# A nanobody against a Pasteurellaceae plasmid stabilisation protein

A tryptophan on one of the target's helices stood out at this site, offering both a broad ring for packing and an NH for hydrogen bonding. The target was a plasmid stabilisation system protein from Pasteurellaceae, possibly a single domain of it, and the binder was a 113-residue nanobody.

Target sequence: MPKSWELSLTARSNVIEILQSVEDYTGHWLSAVSLWEQLQNKLDLIAFMPTIGRRREDGTLETFCRNYRIVYEIHLEKVYIITIIHSRRLYPRPS

Starting nanobody: DVQLQASGGGSVQAGGSLRLSCVASQNVGEILDEGWYRQVPGSQRERVALILGDKIKDAGSVEGRFTISRDNAKNSIYLQMNNLKPEDSAVYYCRALHGAVYWGQGTQVTVSS

Structure prediction before any mutation:
């Protein structure tokens, strides 16, 4: 079973956008830090128990942390995080 | 793969200072998250300082006594610890995230009364 996770370039960009949006909305960077901690705790859980997610039609897995959808794949040595997006946004995004 | 090397720990009297260093084995590009964590046996690791993106340099988490800094030319981060107290005794770990998480091996800090 994988014991680590890795963010795709897309997921890394998603995190940056989410944290910036939280700071912009709240006026408090520490609120963004708190959210990032919660997200990482969930990512650690996904790496520990990759089967907690629900399977999507495209074969990837998804689970949620607060109002954020985490889409991932189970790879041989790691869980690969494809995207992290607010649950009210469309996914996959229109091309 | 990136290896992180933590150093600078040691024994110090209460009220003293130490500076920890964490050197990455190679430039990993844009780093999302860098930080220092500490752990005493039997407890979970606790974050004591964080740089997130390029906007947070110091979370002020230890009563303002610890300051994190980065030297990109040396692929290093530092933790300046001032006015140390016996309860600060722990193993200190550096951590970096670009896409995957990397941990240093830890460096022991021991603060005597």
């Amino acid at each position: 079973m994988p014991k680590s996770w890795e963010l795709s370039l897309t997921a890394r960009s998603n995190v940056i956008e989410i944290l910036q949006s939280v700071e912009d909305y709240t006026g408090h960077w520490l609120s963004a830090v708190s959210l990032w901690e919660q997200l990482q705790n969930k990512l650690d859980l996904i790496a520990f128990m990759p089967t907690i997610g629900r399977r999507r039609e495209d074969g990837t897995l998804e689970t949620f942390c607060r109002n954020y959808r985490i889409v991932y794949e189970i790879h041989l040595e790691k869980v690969y995080i494809i995207t992290i997006i607010h649950s009210r946004r469309l996914y996959p995004r229109p091309s | 793969d990136v290896q992180l090397q933590a150093s600078g720990g040691g024994s110090v009297q209460a009220g003293g200072s130490l500076r920890l260093s964490c050197v990455a084995s190679q430039n990993v590009g844009e780093i999302l998250d860098e930080g220092w964590y500490r752990q005493v046996p039997g407890s979970q690791r606790e974050r004591v300082a964080l740089i997130l993106g390029d906007k947070i340099k110091d979370a002020g988490s230890v009563e303002g006594r610890f300051t994190i800094s980065r030297d990109n030319a040396k692929n290093s981060i530092y933790l300046q610890m001032n006015n140390l107290k016996p309860e600060d005794s722990a193993v200190y770990y550096c951590r970096a995230l670009h896409g995957a998480v990397y941990w240093g091996q830890g460096t022991q800090v021991t603060v005597s009364s």

All structures and outcomes here were computed, not measured, with each predicted complex judged at its interface. Numbering runs sequentially along each chain and follows no antibody scheme.

At the start, the binder's Leu32 (CDR1), Leu52 (CDR2) and Leu97 (CDR3) surrounded that tryptophan, the target's Trp36, and its Asp33 hydrogen-bonded to it. Each variant was built on the working design, the best so far, and compared with it.

## The helical face and neighbouring strand

What L50I+L52F+H98D did to predicted binding was leave it about as it was. In CDR2, Phe52 kept leucine's contacts with the target's Leu19, Trp29 and Trp36 but lost Val33, which Ile50 now only grazed. In CDR3, Asp98 gained a backbone hydrogen bond to the target's Arg12. A large hydrophobic ring seemed tolerable at 52, but the starting design stayed.

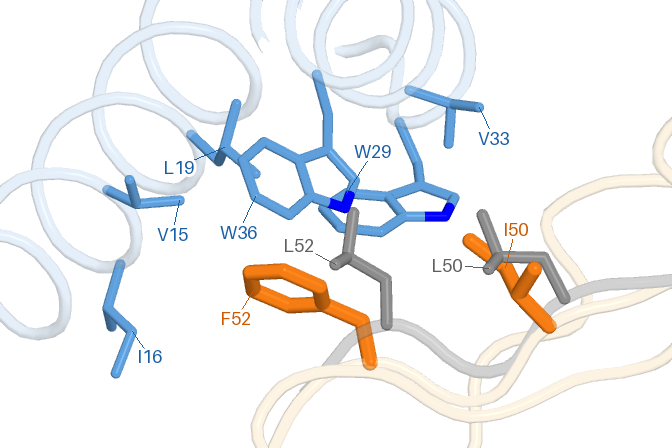
L52F and L50I near the target's Leu19, Trp29, Val33 and Trp36, with old side chains gray, new ones orange and target residues blue. The close-ups each come from a single predicted structure, whose polar contacts are dashed; the description keeps to bonds found in a majority of the models.

For the R95S+A100Y variant, the predicted affinity declined. Both changes lay in CDR3. Serine, much shorter than arginine, lost the hydrogen bond to the target's Gln40, and Tyr100 only brushed the target's Glu6, against which alanine had packed. Either loss could have contributed, and the variant was dropped.

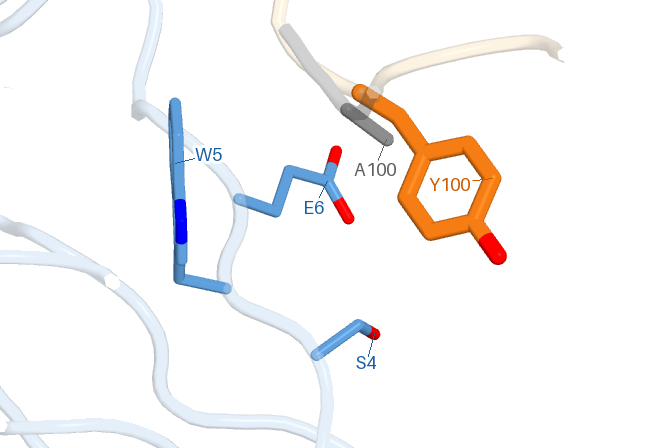
A100Y beside the target's Ser4, Trp5 and Glu6.

With L52V+L97T under evaluation, the result was a looser predicted binder than the working design. Val52 gave up leucine's broad hydrophobic contact and barely reached the target's Leu19, while the smaller, more polar Thr97 skimmed its Trp5 and Trp36. Withdrawing nonpolar surface from both sides of Trp36 was the likely cost, and neither change was kept.

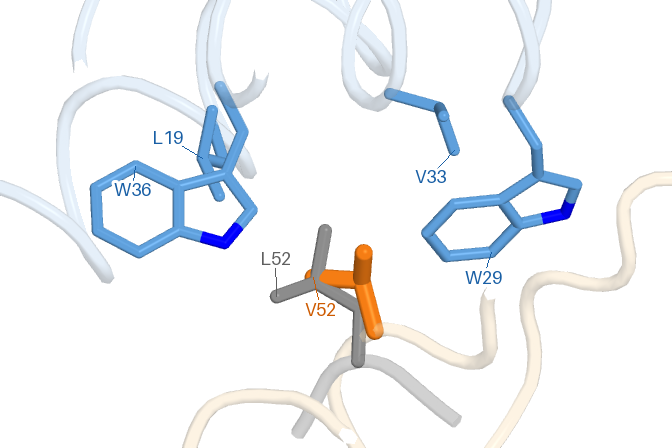
L52V facing the target's Leu19, Trp29, Val33 and Trp36.

## CDR3 along the strand

The K55R+G99F variant's modelled engagement with the target likely intensified. In CDR2, Arg55 still lay against the target's Trp29 and traded lysine's hydrogen bond to Gln20 for a salt bridge with Glu23. Phe99 kept glycine's backbone pairing with the target's Leu7 and added ring packing on Leu7, Ser8, Leu9 and Arg12. Either the charge pair or the newly covered surface could have helped. This became the working design.

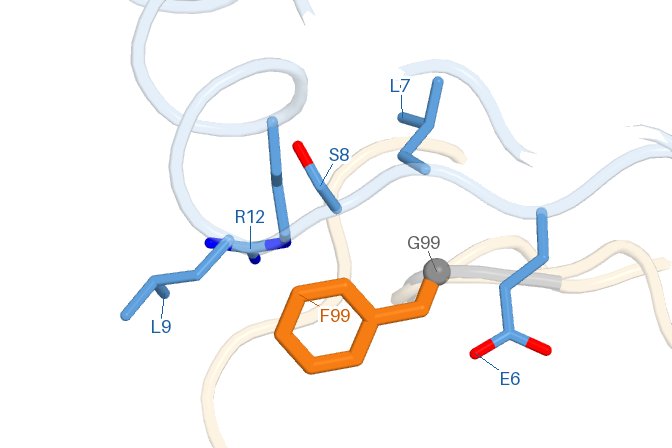
G99F among the target's Glu6, Leu7, Ser8, Leu9 and Arg12.

What R55K+F99Y+V101L did to computed binding was weaken it sharply. Lys55 kept the salt bridge with the target's Glu23 but left Trp29, and the binder's Leu52 slipped off the target's Val33. Tyr99 held the backbone pairing while its packing shifted from the target's Leu7 to Glu6. Leu101, like valine, rested on the target's Trp5. These modest shifts did not explain so large a drop, and the variant was discarded.

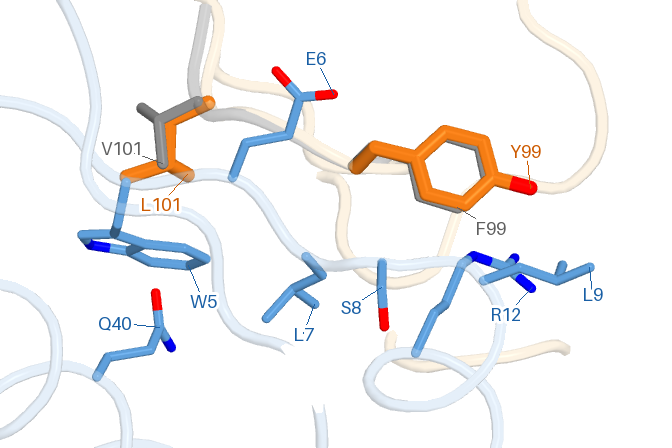
F99Y and V101L with the target's Trp5, Glu6, Leu7, Leu9 and Arg12.

For L52I+H98D+F99D, the predicted affinity fell steeply. Ile52 lost the target's Val33 and Trp36, and Asp98 kept a backbone bond to its Arg12 without histidine's packing. Asp99 replaced the ring with a negative charge close to the target's Glu6. Since H98D had appeared earlier without evident harm, charge repulsion and the thinner packing at 52 were the likelier causes. The working design stood.

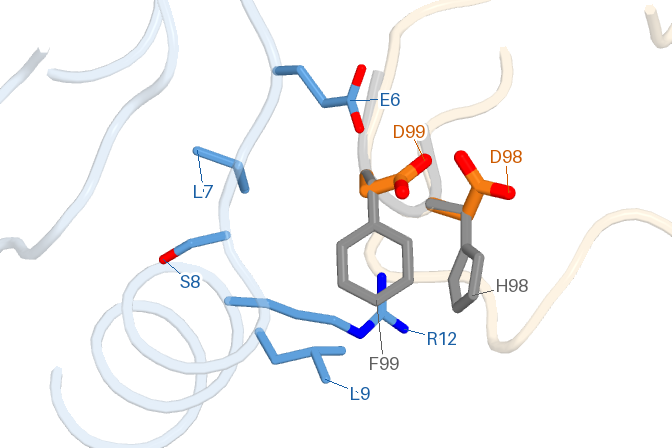
F99D and H98D near the target's Glu6, Leu7 and Arg12.

## CDR1 and CDR2 on the helices

Evaluating G53L+L97V gave a tighter predicted binder than the working design. Gly53 in CDR2 had made no stable contact, whereas leucine reached the target's Ile16, Leu19 and Trp29. Val97 kept the target's Trp5 but released Trp36, against which the binder's Asp33 now packed. Covering more hydrophobic helix surface probably drove the gain, though neither change was tested alone. Both were carried forward.

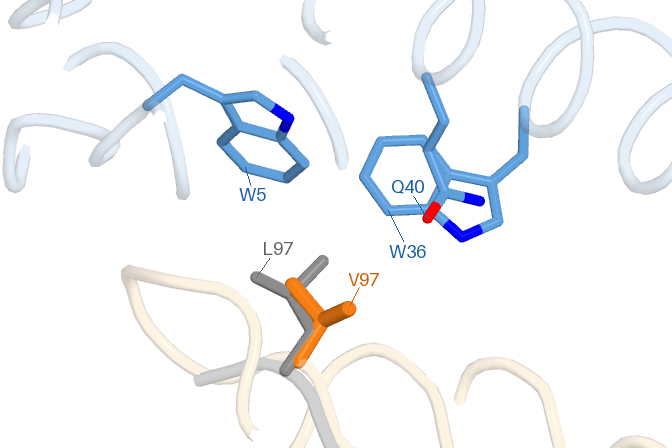
L97V beside the target's Trp5, Trp36 and Gln40.

The I31T+L52R+K57R variant's predicted engagement likely faded, and by a wide margin. Arg52 formed a salt bridge with the target's Glu37 but abandoned Leu19 and Trp29, and Arg57 lost lysine's contact with the target's Leu30. Thr31, like isoleucine, hardly met the target. Contacts from binder positions 32, 97 and 98 also dropped away. A charge pair apparently could not repay the disturbed hydrophobic packing, and the variant was set aside.

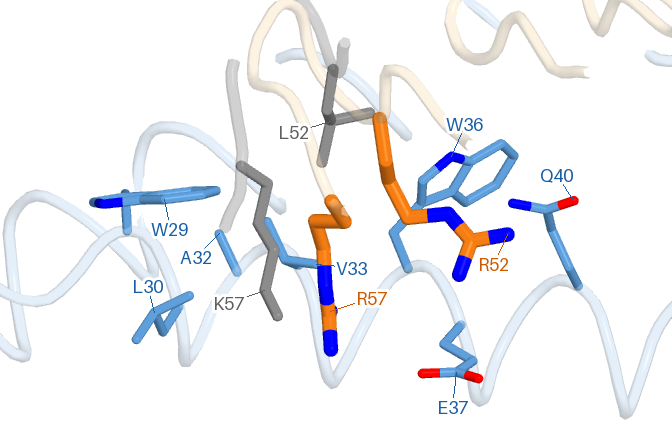
L52R and K57R against the target's Trp29, Leu30, Val33, Trp36 and Glu37.

E30D+L32I left predicted binding essentially as it was. Asp30 preserved the backbone hydrogen bond to the target's Arg12, as suits a main-chain contact. Ile32 retained the target's Arg12, Val15 and Trp36 but lost Ile16. These conservative CDR1 changes seemed tolerated, but were not adopted.

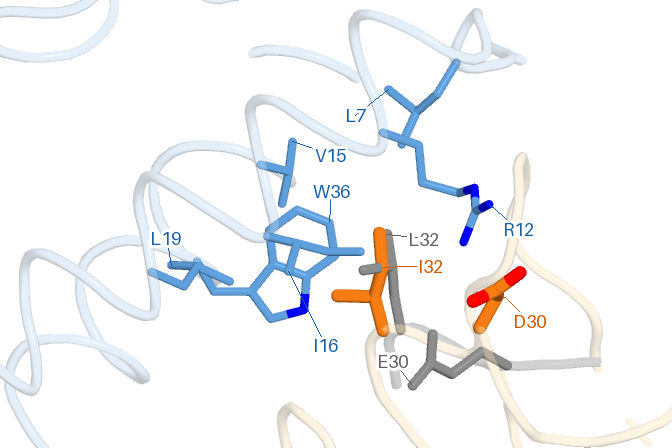
L32I and E30D near the target's Arg12, Val15, Ile16 and Trp36.

For the I31F+L32I+H98Y variant, the computed affinity improved. Tyr98 packed against the target's Arg12 in place of histidine's backbone bond, and aromatic rings generally sit well on arginine. Ile32 again lost the target's Ile16, and Phe31 made no lasting contact. The contacts did not clearly account for the gain, but all three changes entered the working design.

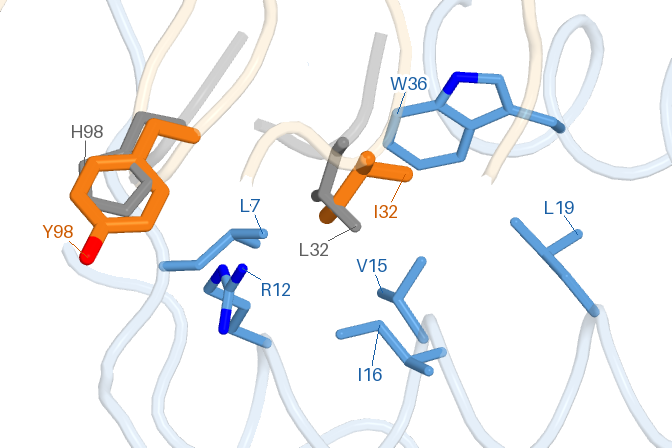
L32I and H98Y with the target's Arg12, Val15, Ile16 and Trp36.

## The edge of CDR2

With K57I+D58L, the result was about as tight a predicted binder as the working design. Ile57 packed on the target's Trp29 and Val33, where lysine had only brushed Trp29, while position 58 stayed out of contact. The binder's Asp33 lost its packing on the target's Trp36, perhaps offsetting the addition. Nothing was kept.

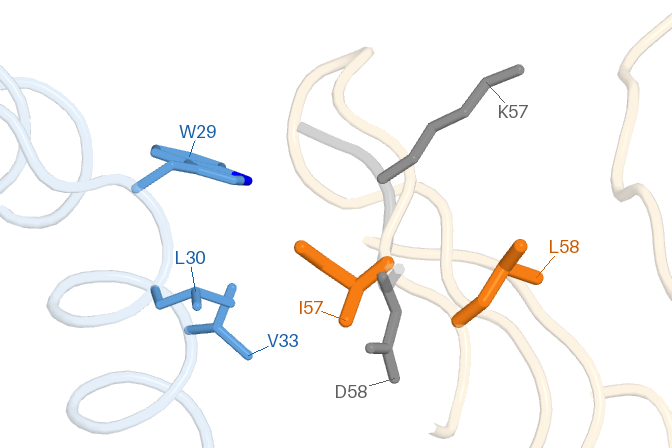
K57I and D58L near the target's Trp29, Leu30 and Val33.

The G29A+I56P+D58L variant's modelled engagement likely remained steady. Binder positions 29 and 58 made no stable contact before or after, and Pro56, like isoleucine, only grazed the target's Trp29. Such peripheral positions probably had little to contribute, and the working design stayed.

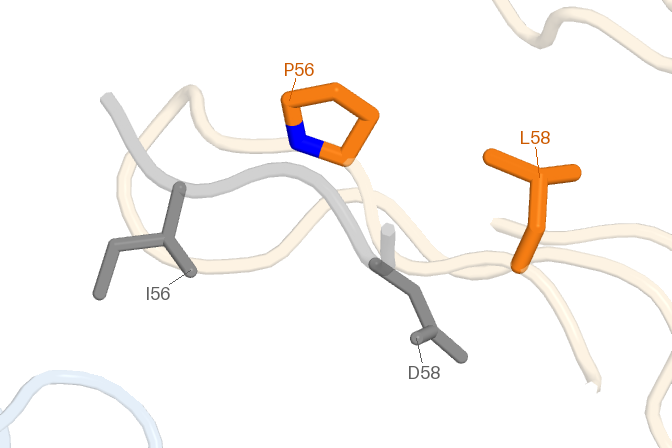
I56P and D58L, with the old binder laid onto the new pose and no target residue close enough to be drawn.

## CDR3 beside the target's Arg12 and Glu6

What L50V+Y98H did to predicted binding was leave it roughly level. Val50 lost the target's Val33, and His98 hydrogen-bonded to its Arg12 where tyrosine had packed. The binder's Ile32 and Leu53 picked up the target's Ile16 and Gln20, respectively. Tyrosine therefore looked replaceable, although the variant was not adopted.

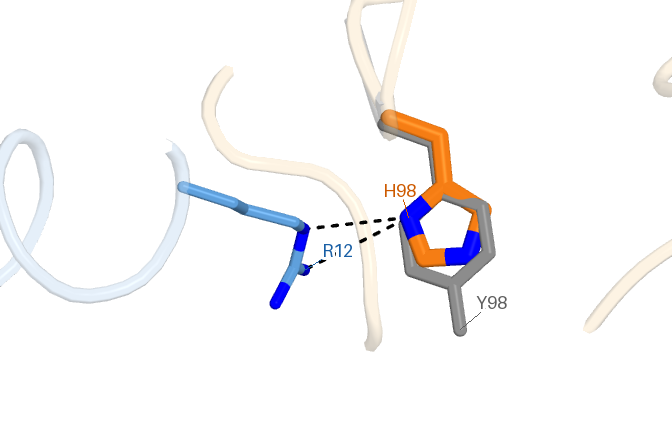
Y98H beside the target's Arg12.

For I56L+D58T+F99N, the predicted affinity held steady. Binder positions 56 and 58 stayed peripheral. Asn99 lost the ring's packing but kept the backbone pairing with the target's Leu7 and hydrogen-bonded to Glu6. A neutral amide can donate a hydrogen bond to glutamate where aspartate would repel it, which may explain why the ring was dispensable here. The working design was retained.

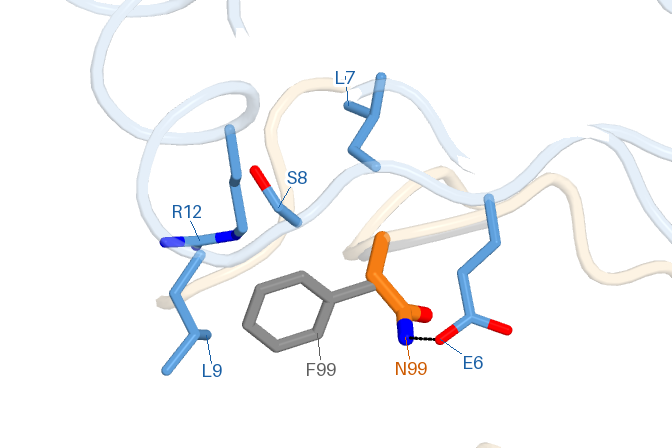
F99N along the target's Glu6, Leu7, Ser8, Leu9 and Arg12.

Evaluating A100K+V101T gave a binder predicted to hold about as tightly as the working design. Lys100 packed on the target's Glu6 without a salt bridge. Thr101 barely reached the target's Trp5, and the binder's Val97 lost it too, while Tyr98 gained a backbone bond to the target's Arg12. These shifts may have balanced, and neither change was kept.

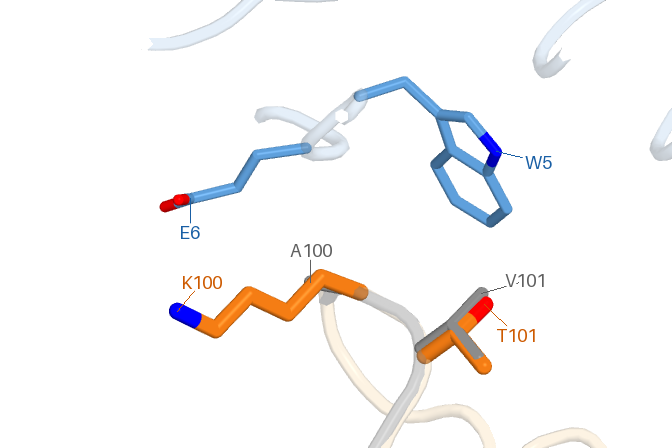
A100K and V101T beside the target's Trp5 and Glu6.

The I56R+D58E+Y98L variant's computed engagement likely stayed level. Leu98 packed on the target's Arg12 as tyrosine had, suggesting that this contact needed no aromatic ring. Arg56 only skimmed the target's Trp29, and Glu58 made no stable contact. The working design stayed.

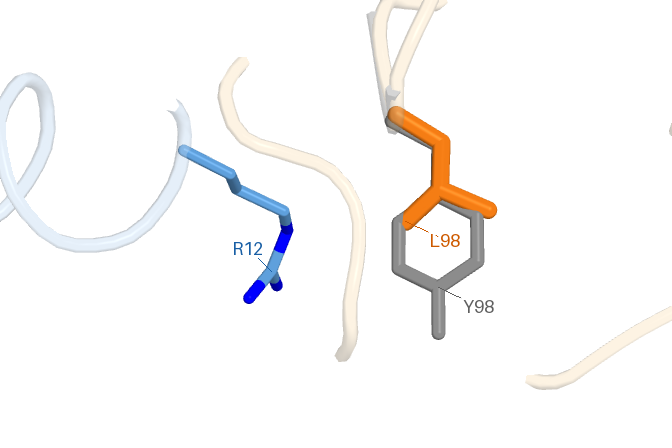
Y98L against the target's Arg12.

## What this target wants

The best design carried I31F+L32I+G53L+K55R+L97V+H98Y+G99F. It was predicted to bind far better than the start, with a confidently modelled interface.

Final nanobody: DVQLQASGGGSVQAGGSLRLSCVASQNVGEFIDEGWYRQVPGSQRERVALILLDRIKDAGSVEGRFTISRDNAKNSIYLQMNNLKPEDSAVYYCRAVYFAVYWGQGTQVTVSS

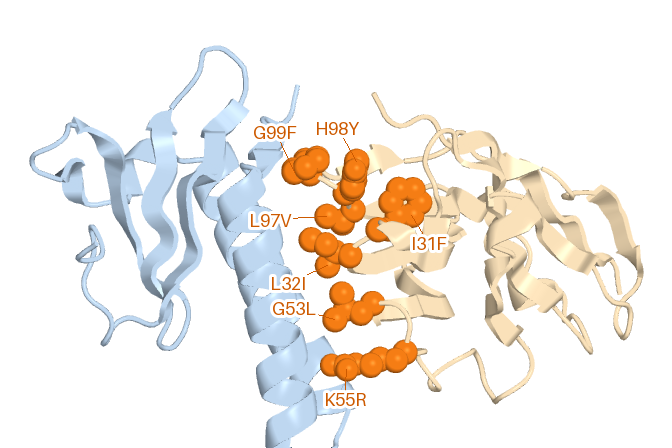
The whole final complex, with the target pale blue, the binder pale orange and side chains that differ from the start as orange spheres.

The predictions favored hydrophobic cover across the target's Val15, Ile16, Leu19, Val33 and Trp36, supplied by leucine or isoleucine at binder position 32 and leucines at 52 and 53. Phenylalanine was tolerated at 52, whereas valine, isoleucine and arginine there appeared only in variants predicted to be weaker. The binder's Val97 and Val101 covered the target's Trp5.

Around this core, the favored design paired binder Arg55 with target Glu23, Arg47 with Glu37, Arg95 with Gln40 and Asp33 with Trp36, though no pairing was tested alone. Along the strand, binder position 99 kept its backbone pairing with the target's Leu7, and either phenylalanine or asparagine served. Position 98 accepted tyrosine, histidine or leucine against the target's Arg12, while changes at 29, 56 and 58 made little difference.

Because changes always came in groups, the cautions remain inferences. The predictions argued against shrinking or charging position 52, placing an acid at 99 beside the target's Glu6, and giving up the reach of the binder's Arg95. Tyrosine at 99 or 100 and threonine at 97 also appeared only in variants with lower predicted affinity.